Mutating a minibinder against a Paracoccaceae head decoration protein

A tryptophan was the most distinctive residue at this site on the target, a head decoration protein from Paracoccaceae. It sat in a hydrophobic patch beside a strand that could pair with the 92-residue minibinder. All structures and binding outcomes here were computed, and none was checked by experiment.

Target sequence: MTTLSNDVLDAGLQEIRDAASPVLYLCSQEPTTYAEASSTYKLGTKASPTIGAQAPRTGGGRKIEIGTFTDGTVDATGTATHWALVDGATSRLLATLPVPAPQAVTSGNPLSLTSAIEIGFSPAA

Starting binder: GYDLSSSDPFNLNFKDKDGKPNYVFVKDDNTKVPFDVDEDIKYEVTLITASGEELTATLKVDSTAILRDKSDNGKVYEVTLTKNGFLIKRIQ

Here is the predicted structure of the unmutated complex.
């Protein structure tokens, strides 16, 4: 089994933390590009989400967390399937994550996250 | 692997006291969903499980509903409305 040191894992996570203009988008499909996350599939937006420091992950590995919020907005009506974290300053797609289940959302309504989202590395199963 | 991992993620839909829909994405079981609760009205809340099941309850302040996931036998959620919002626990 190959083991990456915590320093290596943390350096990888630092790329996400170094985003100068982070944005979390809610999307109708898993985006594979910045344009897909920020425009083509965009349903909702949380600007400037809080991104925490590298920390141990339960069960091993390293993580960062996207903090909770209650002030996101739904920008377009559709069925949400994924989150996407991007850096708007460099037009980079940083991470995509599924939502718990597909969910219809309606433009103009509030969007909330009530538990931090972990982004990280875990030991192989 | 990076993920939105939690042991039992779900979505929660409800209308606030003004009738405005709220869409809440919940990563973990045992969570609080804060909102401005009117103690004199009943709220309809829909929990959408990771398997896509929609489980609905109508609650007033200090009441609790037990919601059972039909497509994932053995998962049961306790939803309580408090003065400060919903409290959701997976109890099975």

At the start, the binder's second strand ran along target P110 to T114, with binder Y23 and F25 supplying backbone hydrogen bonds. F25 also reached the tryptophan, target W83. Each mutant below was made from, and compared with, the best binder up to that point, which I'll call the working design.

The first mutant was Y23K/K32E. Binder Y23 lay against target V74, V105 and N109 and hydrogen-bonded to T106, while binder K32, in the third strand, grazed target T114. The takeaway was that predicted binding deteriorated sharply. No reliable bound arrangement emerged. Losing the aromatic ring was a plausible cause, though the two mutations weren't separated.

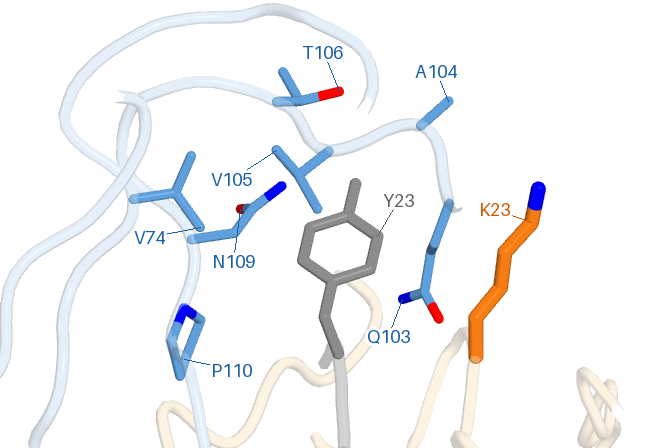
Y23K laid onto the earlier pose near target V74, V105 and T106, with the old side chain gray, the new one orange and target residues blue. In every panel, a dashed line is a polar contact in that particular model; the text follows the consensus of the predictions, so the two can differ.

D3S changed a binder loop aspartate that formed a salt bridge with target R57. Relative to the working design, it made a roughly equivalent predicted binder and wasn't kept. The serine hydrogen-bonded to R57 through its backbone, suggesting that the charge pair was dispensable.

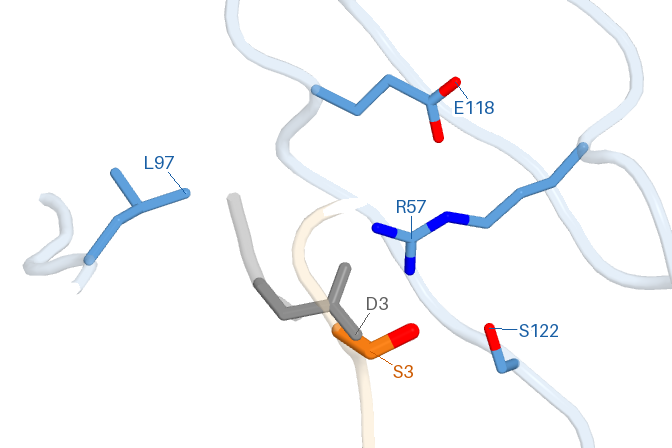
D3S with target R57, L97, E118 and S122.

K27Q altered the loop just past the binder's second strand, where the lysine touched target A116 and hydrogen-bonded to its backbone. After this mutation, predicted affinity was much higher, and the mutant became the working design. Q27 rested against target I117 and used its backbone to bond to target S115. Elsewhere, binder T31 gained a hydrogen bond to the target T114 backbone, binder K20 bonded to target N109, and binder F25 reached target P100, although binder N11 and I48 stopped packing against target Q103. The neutral side chain may have let the whole strand settle more snugly.

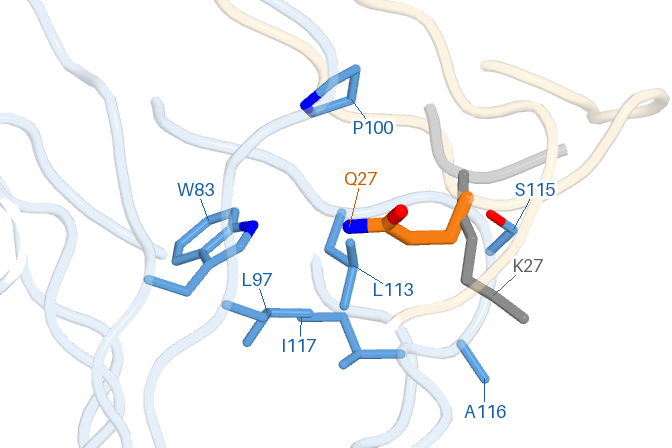
K27Q with target S115, A116 and I117.

N11Q lengthened a first-strand residue that touched target P100 and hydrogen-bonded to target Q103 and the A101 backbone. Predicted binding deteriorated. Glutamine kept those contacts and, along with binder I48, packed against Q103, but binder N13 lost its bond to Q103 and binder F25 lost its P100 contact. The extra methylene probably disturbed its neighbours.

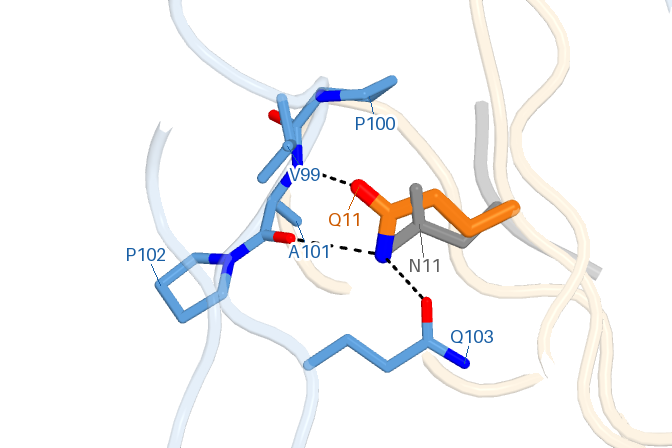
N11Q with target P100, A101 and Q103.

In F25R/D28G, the original phenylalanine nestled among target L26, W83, V99, P100, Q103 and L111, and the loop aspartate's backbone bonded to target S115. The pair made a far poorer predicted binder than the working design, with no dependable placement on the target. A charged arginine likely suited this greasy patch badly, though glycine's flexibility could have contributed.

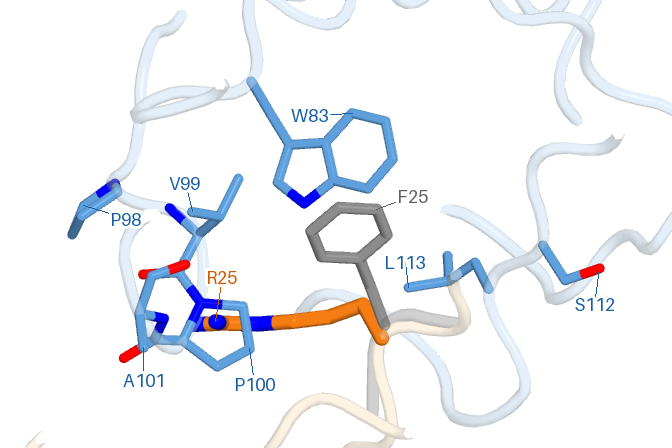
F25R laid onto the earlier pose near target W83, V99 and P100.

Y23F removed just the hydroxyl from the binder tyrosine, which touched target V74, Q103, V105 and N109 and bonded to the side chain and backbone of target T106. Afterwards, computed affinity was much lower. Phenylalanine preserved the strand pairing and touched target V105, T106 and N109, but the T106 hydrogen bonds vanished, as did its V74 and Q103 contacts and binder K20's bond to N109. The hydroxyl appeared to anchor the ring at the polar rim of the site.

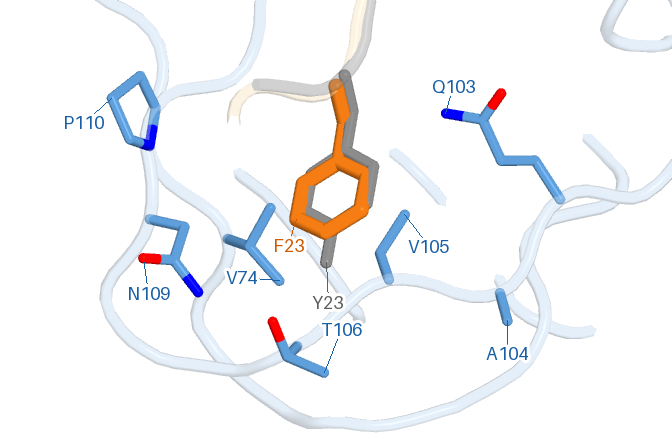
Y23F with target V74, V105, T106 and N109.

P9I replaced a binder loop proline that leaned on target P100. Modelled binding fell steeply. Isoleucine still touched P100, but binder F25 no longer did, and binder N11 picked up packing with target Q103. Those small shifts hardly explained the size of the drop; perhaps proline's rigidity had held the loop in shape.

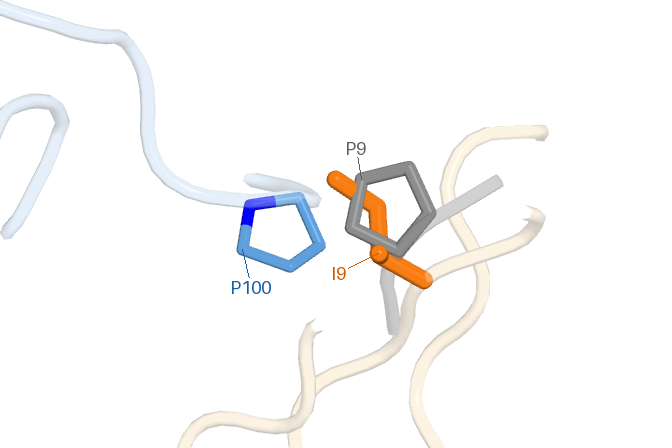
P9I beside target P100.

Y23S/V24T changed neighbours in the pairing strand: the tyrosine anchored at target T106, and a valine lying across target S112 and T114. Against the working design, this was predicted to be a much weaker binder. No convincing complex formed. Serine has a hydroxyl but presumably lacked the reach and bulk of tyrosine, while threonine's share remained unknown.

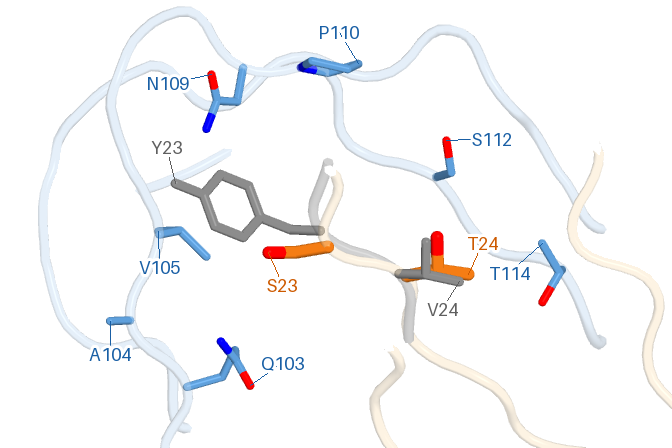
Y23S/V24T with target V105, N109, S112 and T114.

V24Y put a large ring in place of that same valine over target S112 and T114. After the swap, expected affinity was far lower, and the binder couldn't be placed with any certainty. A compact, beta-branched residue favors strand geometry, and tyrosine may have been too bulky here.

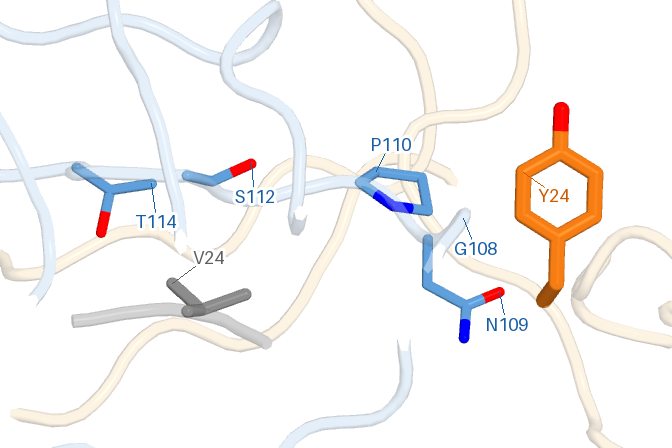
V24Y laid onto the earlier pose near target P110, S112 and T114.

Y2P/I48K involved two marginal contacts. Binder Y2, in the N-terminal loop, skimmed target F121 and S122, and binder I48, in the fourth strand, skimmed target A101 and Q103. The upshot was that predicted binding improved, and both mutations joined K27Q in the working design. P2 made no lasting target contact, whereas K48 packed against target A101 and hydrogen-bonded to the backbone of target P102. Lysine's long, amine-tipped chain suits an exposed carbonyl, which offered a possible explanation, but neither mutation was tested alone.

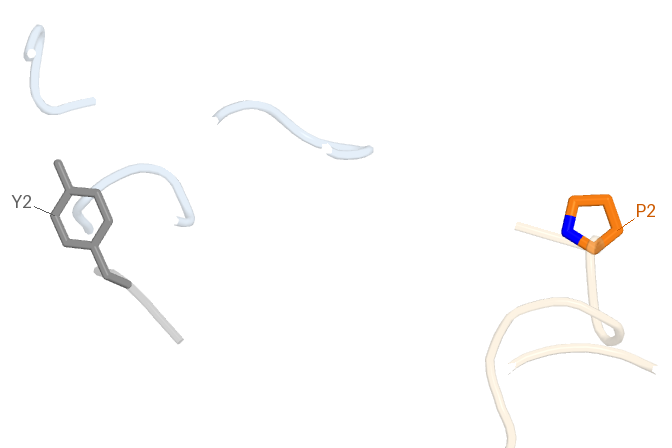
Y2P with the old binder laid onto the new pose and no target residue near enough to draw.

S7R changed a binder loop serine that had no consistent contact with the target. It gave a predicted binder about equal to the working design and wasn't carried forward. Arginine found no stable partner either, which probably explained the indifference.

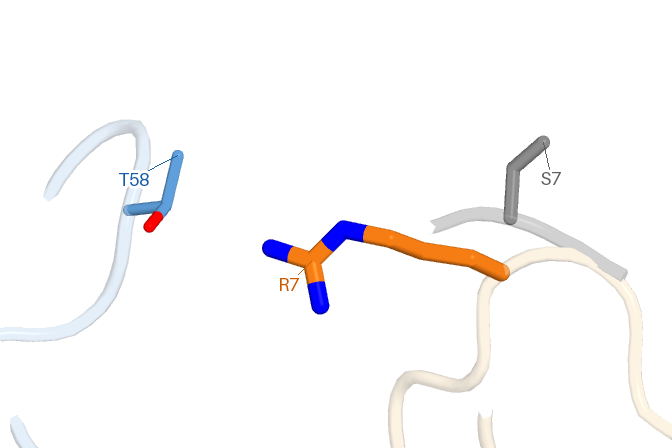
S7R with target T58.

D3S/S71D changed two binder loop residues, neither of which steadily touched the target at this stage. With both in place, predicted affinity was lower. Yet S3 made hydrogen bonds to target R57, G120 and S122, while D71 stayed unengaged. The contacts didn't explain the loss, and added hydrogen bonds were evidently no guarantee of a gain.

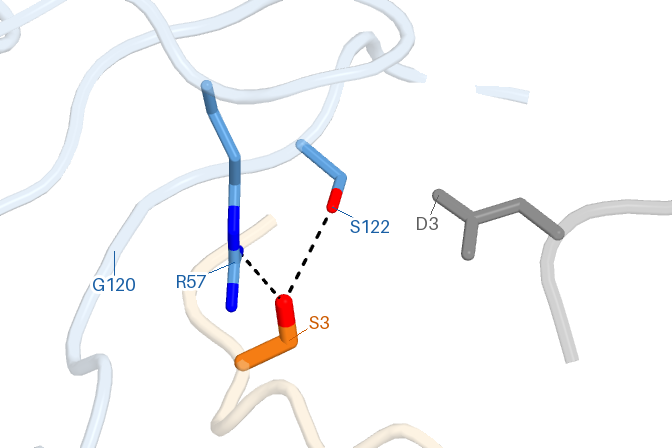
D3S near target R57, G120 and S122, with the old binder laid onto the new pose.

In F10Y/V26A, the first-strand phenylalanine had only brushed target P100, and the second-strand valine had brushed target P100, T114 and S115. Computed binding deteriorated badly. The replacements kept the same faint contacts, so the interface offered no clear reason. Either mutation might have disturbed the binder's own packing.

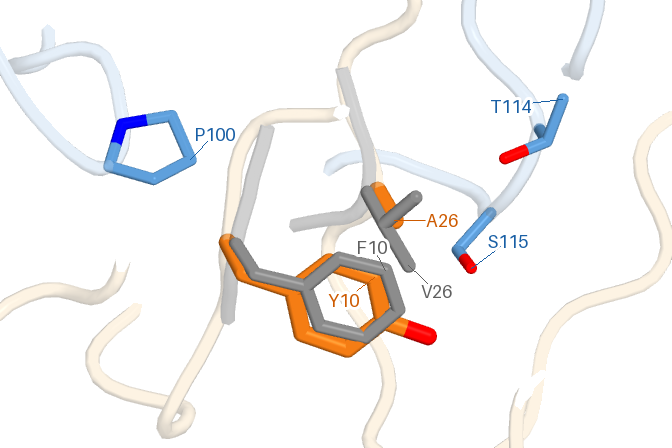
F10Y/V26A with target P100, T114 and S115.

P21F/A50L enlarged a second-strand proline that rested on target N109 and a loop alanine that just reached target P100. This made a poorer predicted binder than the working design. L50 packed against P100 and F21 bonded to N109 through its backbone, but binder K20 lost its packing on N109 and binder Y23 lost its bond to the target T106 side chain. Loosening the tyrosine anchor may have outweighed the new contacts.

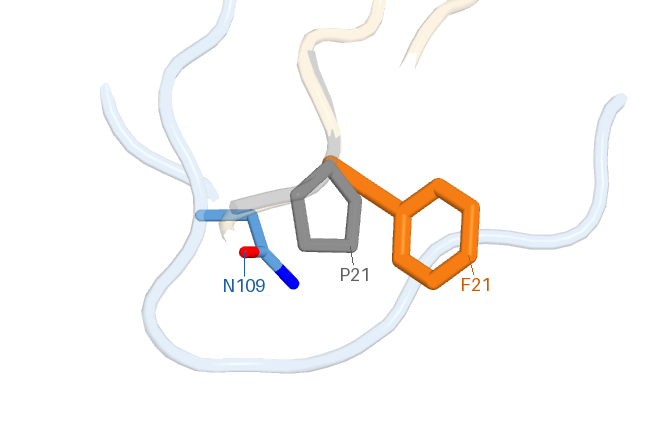
P21F beside target N109.

Y23V/K48I replaced the tyrosine bonded to target T106 and reverted the lysine that contacted target A101 and P102. After these mutations, modelled affinity was far lower. V23 touched target Q103 and V105 and still paired with S112, but had no bonds to T106 or P110, and I48 made only glancing contact. Binder K20 also slipped off target N109, while binder N11 gained packing on Q103. Both mutations removed hydrogen bonds, so both could have mattered.

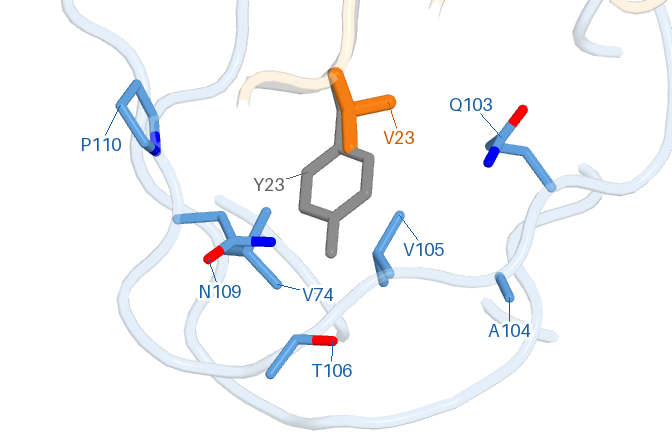
Y23V with target Q103, V105, T106 and P110.

F25D, on its own, replaced the binder ring seated against target W83 and its hydrophobic neighbours. Predicted binding dropped drastically, leaving no trustworthy bound structure. Aspartate is short and costly to strip of water. Together with the arginine mutant, this suggested that the patch accepted neither charge.

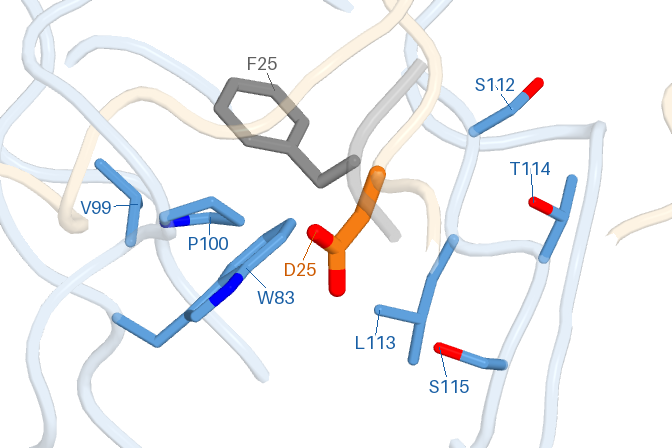
F25D laid onto the earlier pose near target W83, V99 and P100.

V26P changed the second-strand valine that lightly touched target P100, T114 and S115. Compared with the working design, it was a much poorer predicted binder, with no well-defined position on the target. Proline lacks a backbone NH and fits strands poorly, so it probably distorted the segment next to binder F25.

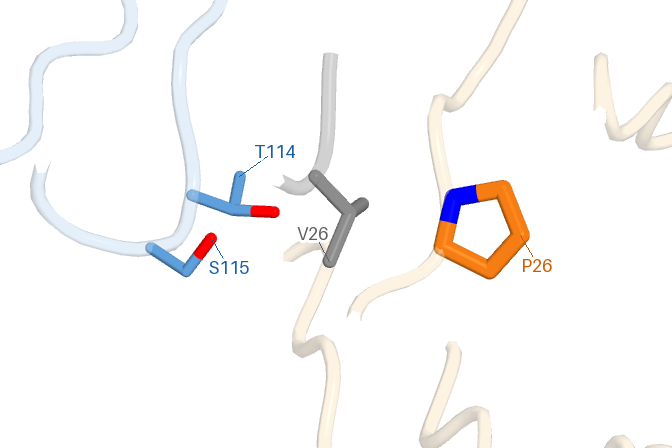
V26P laid onto the earlier pose near target T114 and S115.

F10L/V33R altered two hydrophobic binder residues at the fringe, with F10 grazing target P100 and third-strand V33 grazing target T114. Expected affinity afterwards was much lower, and no credible complex emerged. Such slight contacts couldn't account for that, though one or both residues may have supported the binder's sheet.

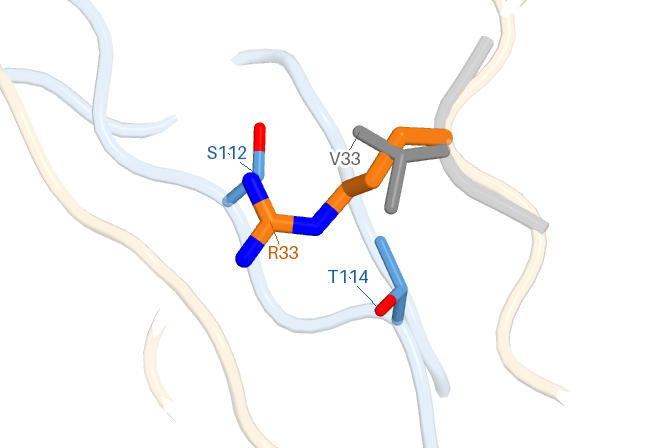
V33R laid onto the earlier pose near target S112 and T114.

N22D/V26L put a charge where binder N22 lay against target P110 and enlarged the valine near target P100, T114 and S115. The result was a large deterioration in predicted binding, again without a reliable bound arrangement. The cause couldn't be assigned, but every mutant that replaced V26 fared badly, consistent with the strand needing valine's size and shape.

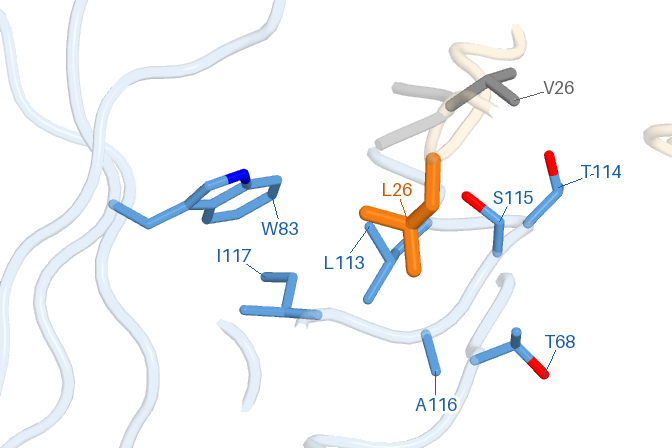
V26L laid onto the earlier pose near target L113, T114 and S115.

The best design overall was Y2P/K27Q/I48K, which was predicted to bind far better than the start and had a confidently modelled interface.

Final binder: GPDLSSSDPFNLNFKDKDGKPNYVFVQDDNTKVPFDVDEDIKYEVTLKTASGEELTATLKVDSTAILRDKSDNGKVYEVTLTKNGFLIKRIQ

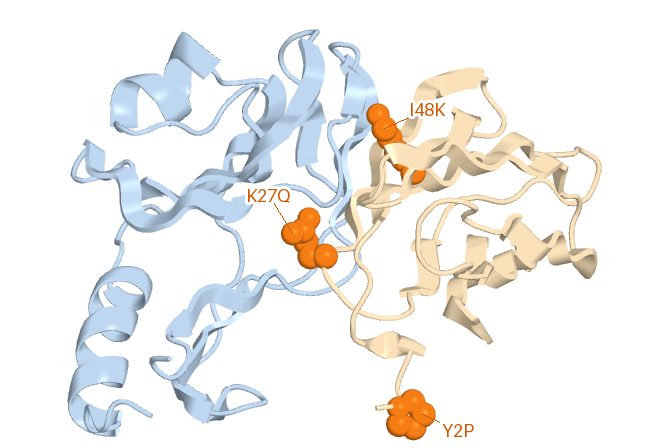
The whole final complex, with the target pale blue, the binder pale orange and the Y2P/K27Q/I48K side chains as orange spheres.

For this target, the predictions favored a binder strand paired along target P110 to T114 and carrying two aromatic anchors. Binder position 25 wanted phenylalanine in the hydrophobic patch around target W83, and position 23 wanted tyrosine, with its ring on target V74 and V105 and its hydroxyl available to T106. Valines at binder positions 24 and 26 did best beside them, and glutamine at 27 extended the interface to target S115 and I117. Along target P100 to Q103, the favored binder residues were proline at 9, asparagine at 11 and lysine at 48, the last supported only in combination with proline at 2.

The predictions argued against charge at binder position 25, losing the hydroxyl or ring at 23, a bulky ring at 24 and proline at 26. They also suggested caution with hydrophobic residues such as binder F10, even where target contact was slight. Changing charge alone at binder loop positions 3 or 7 brought no predicted benefit.